Mutational analysis of an antibody Fv designed against a PTS EIIB domain

The starting design is an antibody Fv that sits across an acidic helix of its target, a PTS EIIB type-3 domain-containing protein from Entomoplasmatales. Nothing here is measured: all structures and effects on binding are model predictions. Residues are numbered sequentially along each chain, not by an antibody scheme.

Target: MKEIKGLILCSGGYSSSIISNRLNELGEEYNLKFEEGGYGNDNISALGDKYDLILFAPHLSMYFDEYEDVLLEKNVPLIQIESREYVSSNVEILFNRILEVLSL

Starting design: VH: EVQLVESGGGLVKPGGSLKLSCAASGFTQILPLWSWVRQSPEKRLEWVAEVRWTRAKTYYPDTLTGRFTISRDNAKNTLYLEMTSLRSEDTAMYYCASKTPYGGYWGQGTLVTVSA VL: DIVMTQSPSSLAVSVGEKVTMSCRSSQSPLSRTTGVPYLAWFQQKPGQSPKMLIYWRSRRASGVPDRFTGSGSGTDFTLTISSVQAEDLAVYYCKQSNGPYTFGGGTKLEIK

Backbone model:
């Protein structure tokens, strides 16, 4: 089964590692792996070449449309994580949206 | 192949309402960006509304906010434009358009005429 | 509102000639966030809906012949047709989409 690589973009913090760990547990069945990255560390176009899916942490929502436009050029979906999903107890809501976007 | 088809245009009196539809066919995925653009009798093009799928977010020019509502039904692969409080200056050919990496697709248009 | 000004309003040329038309925006269409220039050109042939020719200032849309070239910088943009064909008879519109979308008034190309 081909590995699907996801990237969670955030400005840092403890919450992103908890979310990525939980998503990696849920994604094991689908060979879906998640990494963390800092917003602004890499060019978004280059990230679209490396990852099959990119997620924005809640505080990055103001950049969503412009980044989506670039990633659409590469056929890489961008998902906006909602604030209510950015906690360990609600991560399954986010994961179900990820499955829907990936058609899994 | 891929096709967008508008319908629901017609003659309506000032102050009236109209709901336009745009049916999409031949697409293999949900369209991430979908919009309405109108062309006046003087051939001026004007953006009317846009909706994005992944956030269900809608956008309008300030001059049309409150009178026009864009919506989409992904199960039916259909885009809508609900227009209220219509004025003579809303007379135009209304096109639906999708945005893709390579530019996008436009329908043939549906004519809306607002006249007493 | 960002005003898009196209010139000339019309021109007529013979088949095989080079055509250049201009579009000026009142503000740069360049995204501060991604560097994408949100500038596009559309062709509308008589009796037809608009068709995208160029997006992101210089990218040709799928199926568009390479005689169509988009260029420019800052607020000044150009569509060039290197060797006009009879089927290029159309009105050409520019559009900016960095924020609320606005279109230019069009340049009508006629074939002598």
């Amino acid at each position: 089964m081909k590995e699907i690589k996801g990237l969670i973009l955030c400005s840092g913090g403890y919450s992103s590692s908890i979310i990525s760990n939980r998503l990696n547990e849920l994604g094991e069945e689908y060979n879906l792996k998640f990494e963390e990255g800092g917003y602004g560390n890499d060019n978004i176009s280059a990230l679209g070449d490396k990852y099959d899916l990119i997620l924005f942490a809640p505080h990055l929502s103001m950049y969503f449309d412009e980044y989506e436009d670039v990633l659409l050029e590469k056929n890489v979906p961008l998902i906006q994580i909602e604030s209510r999903e950015y906690v360990s107890s609600n991560v399954e809501i986010l994961f179900n949206r990820i499955l829907e976007v990936l058609s899994l | 192949e891929v096709q967008l088809v508008e319908s629901g245009g017609g003659l309506v009196k000032p102050g009236g309402s109209l709901k336009l539809s745009c049916a999409a066919s031949g697409f293999t995925q949900i369209l991430p960006l979908w919009s309405w653009v109108r062309q006046s009798p003087e051939k001026r093009l004007e953006w009317v509304a846009e909706v994005r799928w992944t956030r269900a977010k809608t956008y309008y020019p300030d001059t049309l906010t409150g009178r026009f509502t864009i919506s989409r039904d992904n199960a039916k692969n259909t885009l809508y434009l609900e227009m209220t409080s219509l004025r003579s200056e809303d007379t135009a050919m209304y096109y639906c358009a999708s945005k893709t990496p390579y530019g996008g697709y436009w329908g043939q248009g549906t004519l809306v005429t607002v006249s007493a | 509102d960002i005003v898009m000004t196209q010139s000339p309003s019309s021109l007529a040329v013979s088949v095989g000639e080079k055509v250049t038309m201009s579009c000026r925006s009142s503000q740069s269409p360049l995204s501060r966030t991604t560097g994408v220039p949100y500038l596009a050109w559309f062709q509308q042939k008589p009796g037809q809906s608009p068709k995208m020719l160029i997006y992101w200032r210089s990218r040709r849309a799928s199926g568009v012949p390479d005689r169509f070239t988009g260029s420019g910088s800052g607020t000044d943009f150009t569509l060039t047709i290197s060797s006009v064909q009879a089927e290029d008879l159309a009105v050409y519109y520019c559009k900016q989409s960095n924020g609320p979308y606005t279109f230019g008034g069009g340049t009508k190309l006629e074939i002598k």

VH Arg52 forms salt bridges with target Asp65, Glu68 and Asp69. VL Ser31 and VL Thr33 hydrogen-bond to target Glu66, VL Tyr38 to target Asp69, and VL Tyr55 to target Glu73. Nonpolar contacts include VH Pro32 against target Leu72 and VH Trp53 against target Val101. Each mutant is built on and compared with the current lead, initially this design.

VH p.Gly104Asn with VL p.Thr33Arg/p.Thr34Val is predicted to be severely damaging. In the lead, both VL threonines lie against target Glu66 and Tyr67, while the VH glycine has no stable contact. The mutant cannot be placed reliably on the target, so the responsible mutation is unknown.

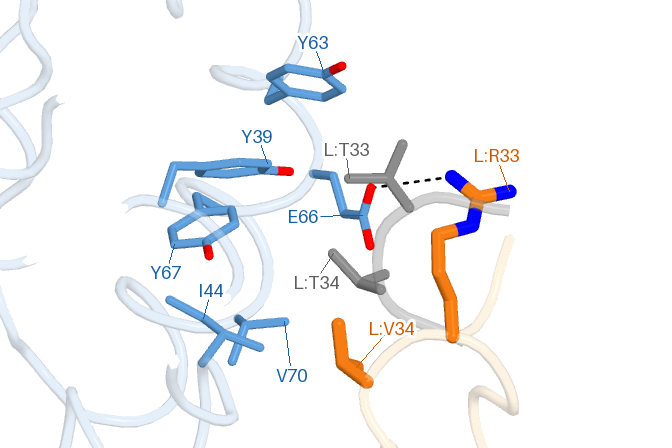
VL p.Thr33Arg/p.Thr34Val near target Glu66, Tyr67 and Val70, with old side chains in gray, new ones in orange and target residues in blue. The close-ups each come from a single predicted structure, whose polar contacts are dashed; the description keeps to bonds found in a majority of the models.

With VL p.Asn98Lys, predicted affinity increases, and this mutant becomes the current lead. The CDR-L3 asparagine only grazes target Glu66, whereas lysine forms a salt bridge with it. The longer, positive side chain apparently outweighs the packing lost between VH Pro101 and target Glu73 and between VL Thr33 and target Glu66.

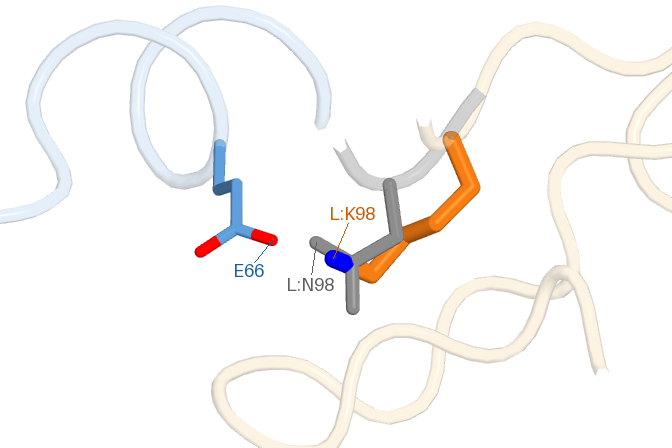
VL p.Asn98Lys beside target Glu66.

VH p.Thr100Asp/p.Gly104Asn ranks worse. Neither CDR-H3 position holds a stable target contact before or after. Elsewhere, VH Pro101 regains target Glu73, but VH Arg52 loses a hydrogen bond to the backbone of target Asp65. Adding negative charge near an acidic surface may be unfavorable, although the contacts do not establish this.

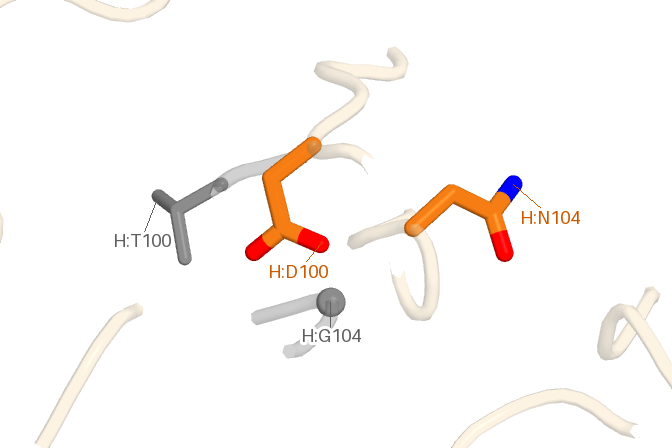
VH p.Thr100Asp/p.Gly104Asn, with no target residue near enough to show.

Predicted binding is much weaker with VL p.Ser31Tyr. A small CDR-L1 hydrogen-bond partner of target Glu66 gives way to a bulky ring, and no dependable complex emerges. The ring may be hard to accommodate as the current lead sits.

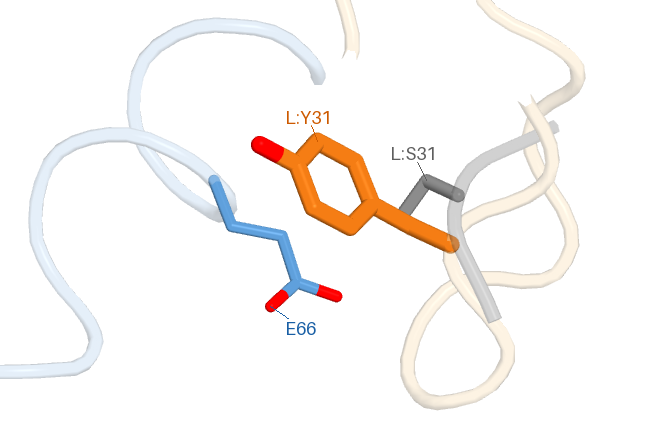
VL p.Ser31Tyr beside target Glu66.

VL p.Ser31Tyr/p.Tyr38Leu also ranks far worse. The Fv shifts, with VL Tyr31 lying against target Glu66 and hydrogen-bonding to target Asp69, and VL Leu38 touching target Asp69 and Val70. The original hydrogen bonds of both positions disappear, and VH Arg52 releases target Asp65. The new contacts seem insufficient compensation in this background.

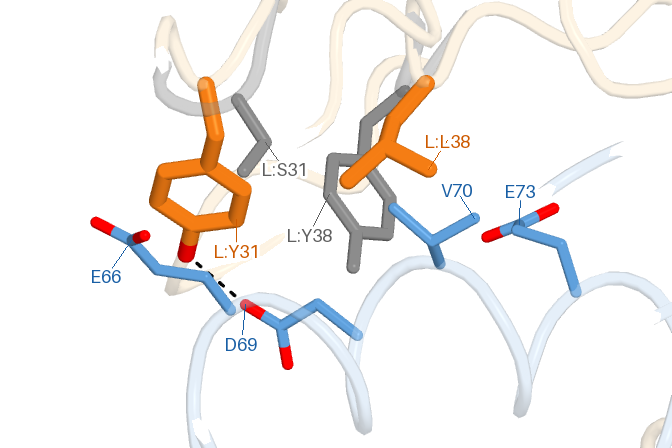
VL p.Ser31Tyr/p.Tyr38Leu near target Glu66, Asp69 and Val70, with the previous binder superimposed on the new pose.

Predicted affinity decreases sharply for VH p.Arg52Lys/p.Tyr59Leu with VL p.Tyr38Glu. No reliable binding mode is found, but each mutation has a plausible cost. Lysine lacks the broad guanidinium group that spans target Asp65, Glu68 and Asp69. Leucine cannot keep the hydrogen bond from VH Tyr59 to target Asp65, and glutamate puts a like charge beside target Asp69.

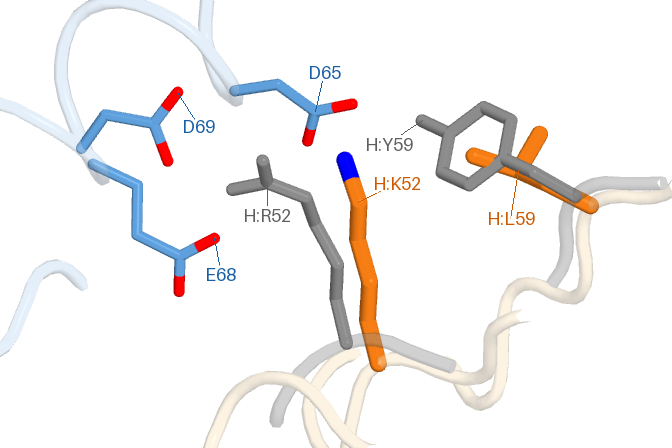
VH p.Arg52Lys/p.Tyr59Leu superimposed on the earlier pose, with target Asp65, Glu68 and Asp69.

VH p.Arg52Lys with VL p.Thr34Leu/p.Trp56Arg is predicted to be highly damaging. Besides the bridging arginine, it replaces the threonine resting on target Glu66, Tyr67 and Val70 and the CDR-L2 tryptophan covering target Asp69, Val70 and Glu73. Its placement is uncertain, and these losses cannot be separated.

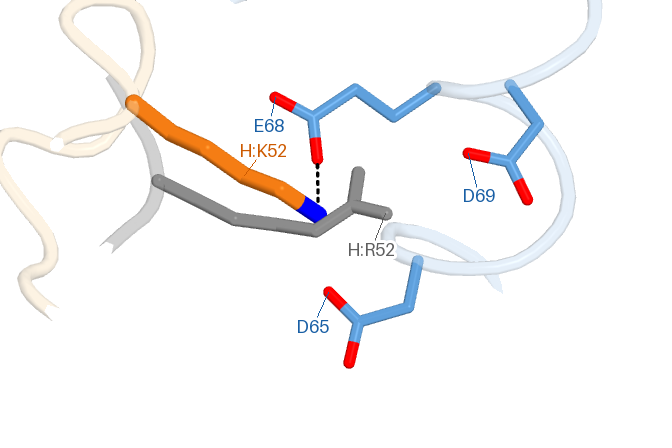
VH p.Arg52Lys among target Asp65, Glu68 and Asp69.

VL p.Tyr38Leu alone gives far weaker predicted binding, without a trustworthy complex. Leucine has no hydroxyl to offer target Asp69, which suggests that the current lead depends on the tyrosine's hydrogen bond or ring packing to hold its position.

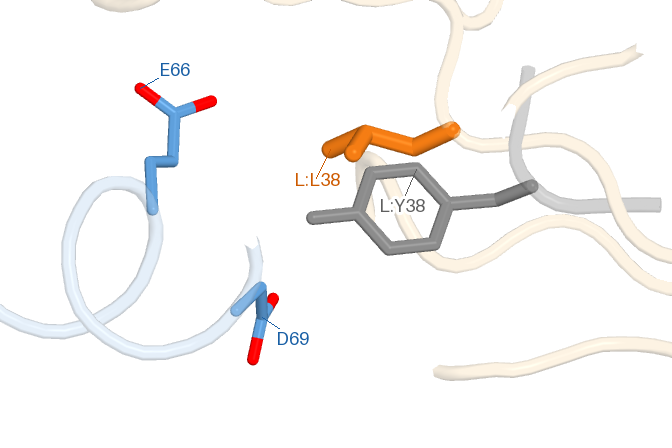
VL p.Tyr38Leu near target Glu66 and Asp69.

Combining VH p.Gln29Val/p.Thr54His with VL p.Tyr38Leu likewise ranks far worse. In the lead, VH Gln29 only brushes target Asn75, but VH Thr54 hydrogen-bonds to target Glu68 and the backbone of target Leu78. New contacts cannot be assigned with confidence, and the VL mutation could by itself account for the result.

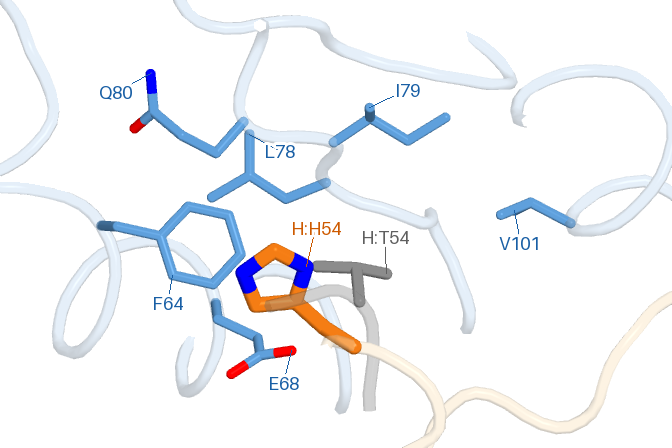
VH p.Thr54His near target Phe64, Glu68, Leu78 and Gln80.

For VH p.Thr100Asp with VL p.Ser31Tyr, predicted affinity decreases greatly. The VH threonine has no lasting contact to lose, while the VL serine is a partner of target Glu66. As with the VL mutation alone, the Fv finds no well-defined position.

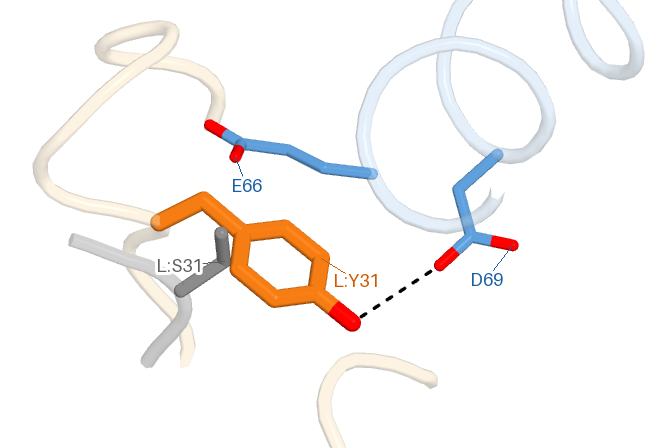
VL p.Ser31Tyr near target Glu66 and Asp69.

VH p.Leu33Ala is predicted to be very damaging. This CDR-H1 leucine makes only marginal contact with target Asp69, yet the alanine mutant yields no credible complex. Direct contacts do not explain this, and the leucine may instead support the shape of the binding loops.

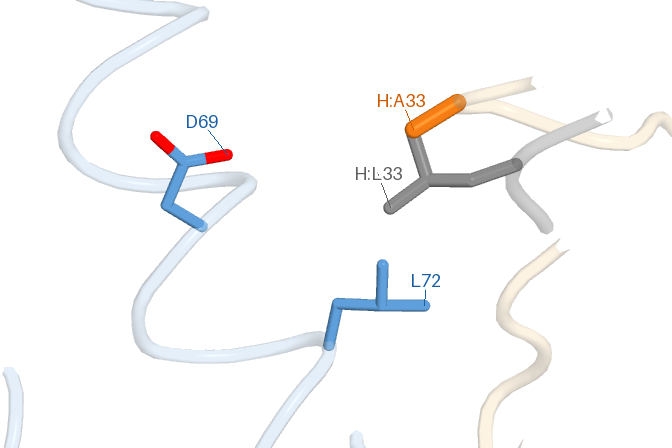
VH p.Leu33Ala near target Asp69 and Leu72.

VH p.Gln29His/p.Thr54His with VL p.Tyr55Lys ranks worse. VH His29 makes no stable contact, and VH His54 trades the threonine's hydrogen bonds for packing against target Phe64 and Gln80. In the framework, VL Lys55 replaces the tyrosine's hydrogen bond and packing at target Glu73 with a salt bridge. However, VL Arg59 loses its bridge to that glutamate and VL Lys98 its bridge to target Glu66, so the added charge may bring no net benefit.

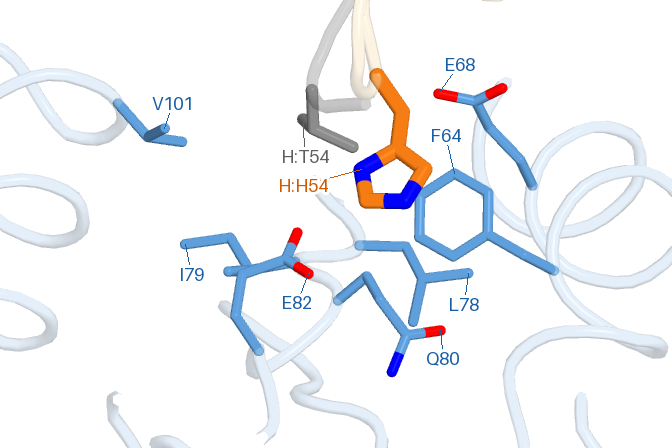
VH p.Thr54His among target Phe64, Glu68, Ile79 and Gln80.

VH p.Pro32Leu/p.Gly104Asn is predicted to be tolerated, ranking about level with the current lead, which is retained. VH Leu32 keeps the proline's contact with target Leu72 and extends to target Pro77, while VH Asn104 gains a hydrogen bond to target Asn75. The Fv shifts, bringing VH Ile30 onto target Glu100 and Val101 but taking VH Arg52 off target Asp65. Gains and losses appear to cancel.

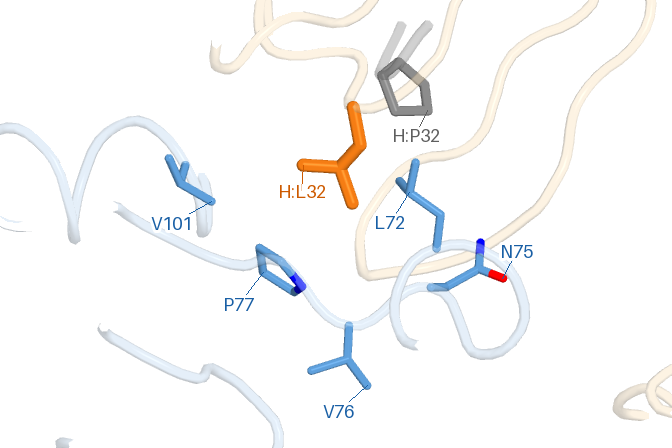
VH p.Pro32Leu near target Leu72, Asn75 and Pro77.

VH p.Pro32Leu with VL p.Tyr38Leu gives stronger predicted binding, and both mutations join VL Lys98 in the current lead. VH Leu32 again spans target Leu72 and Pro77, while VL Leu38 gives up the hydrogen bond to target Asp69 and rests against that residue and target Val70. The Fv shifts and VH Arg52 leaves target Asp65, but VH Ile30 reaches target Glu100 and Val101, and the VH Thr28 backbone hydrogen-bonds to target Ser103. Because VL p.Tyr38Leu alone ranks far worse in the same background, VH Leu32 is what reverses its outcome, probably by stabilizing a position that suits both leucines.

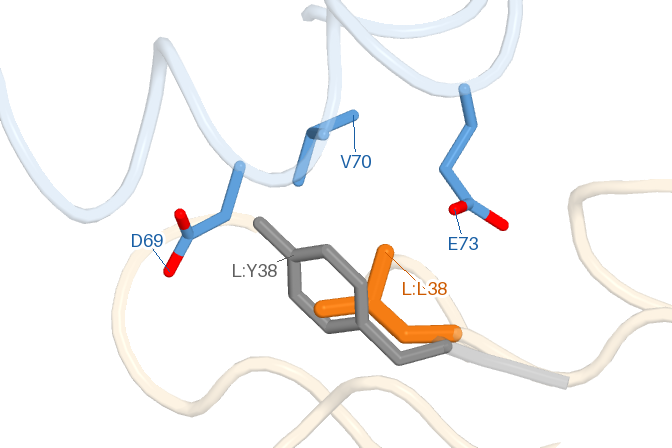
VL p.Tyr38Leu near target Asp69, Val70 and Glu73, with the previous binder superimposed on the new pose.

With VH p.Ile30Trp and VL p.Arg59Tyr, predicted affinity decreases steeply. VH Trp30 keeps the isoleucine's contacts and adds a hydrogen bond to target Glu100, while VL Tyr59 exchanges a salt bridge with target Asp49 for a hydrogen bond to target Ser45. The bonds from VH Thr28 to target Ser103 and from VH Lys99 to target Asn75 are lost. Either the added bulk or the missing charge could be responsible.

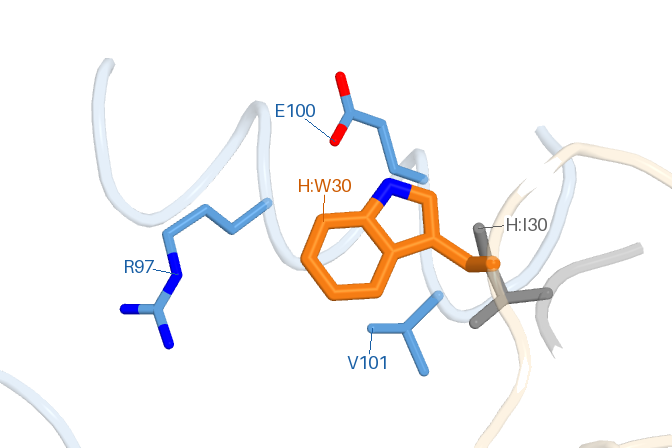
VH p.Ile30Trp beside target Arg97, Glu100 and Val101.

VH p.Thr54Glu/p.Gly104Asn with VL p.Ser31Tyr is predicted to be advantageous, and all three mutations are carried forward. VH Glu54 gives up the threonine's bond to target Glu68, but forms a salt bridge with target Arg97, hydrogen-bonds to the backbone of target Gln80 and lies against target Phe64 and Ile79. VH Asn104 turns a glancing contact with target Asn75 into a hydrogen bond, and the nearby CDR-H3 backbone also bonds to that residue, although VH Lys99 no longer does. VL Tyr31 replaces the serine's bond to target Glu66 with packing and hydrogen-bonds to target Asp69, possibly filling the role VL Tyr38 once had. No mutation can be credited individually, but the shifted lead seems to accommodate a tyrosine that the earlier lead does not.

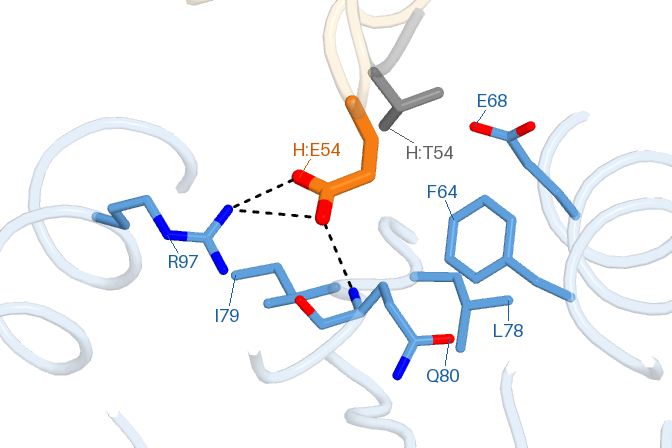
VH p.Thr54Glu among target Phe64, Ile79, Gln80 and Arg97.

This mutant is the best design overall, ranking far better than the start, and its interface is predicted with confidence. It carries VH p.Pro32Leu/p.Thr54Glu/p.Gly104Asn and VL p.Ser31Tyr/p.Tyr38Leu/p.Asn98Lys.

Final design: VH: EVQLVESGGGLVKPGGSLKLSCAASGFTQILLLWSWVRQSPEKRLEWVAEVRWERAKTYYPDTLTGRFTISRDNAKNTLYLEMTSLRSEDTAMYYCASKTPYGNYWGQGTLVTVSA VL: DIVMTQSPSSLAVSVGEKVTMSCRSSQSPLYRTTGVPLLAWFQQKPGQSPKMLIYWRSRRASGVPDRFTGSGSGTDFTLTISSVQAEDLAVYYCKQSKGPYTFGGGTKLEIK

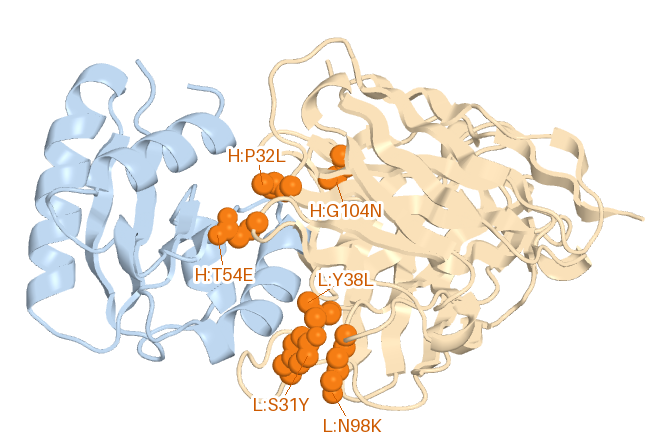
The final complex, with the target in pale blue, the binder in pale orange and side chains that differ from the start as orange spheres.

The predictions favor a binder that meets the target's acidic surface with positive charges and hydrogen-bond donors. VH Arg52 pairs with target Glu68 and Asp69, VH Arg55 and VH Lys57 with target Asp65, and VL Arg59 with target Asp49. VL Thr33 and VL Tyr31 offer hydroxyls to target Glu66 and Asp69, respectively. Lysine at VL 98 is favored in the original position of the Fv, although its salt bridge is not among the final contacts. Away from the acidic helix, the best design places a glutamate at VH 54 opposite target Arg97 and an amide at VH 104 opposite target Asn75.

They also favor nonpolar cover, with VH Leu32 and VH Leu33 around target Leu72, VL Leu38 and VL Trp56 over target Val70, and VH Ile30 and VH Trp53 on target Val101. They disfavor trimming VH Leu33 to alanine. On the less direct evidence of combined mutations, they also disfavor replacing VH Arg52, VL Trp56 or VL Arg59, enlarging VH Ile30, histidine at VH 54, and acids at VH 100 or VL 38. Context matters most in CDR-L1: VL Leu38 is favored only alongside VH Leu32, and VL Tyr31 only in a design that already has both leucines and also gains VH Glu54 and VH Asn104.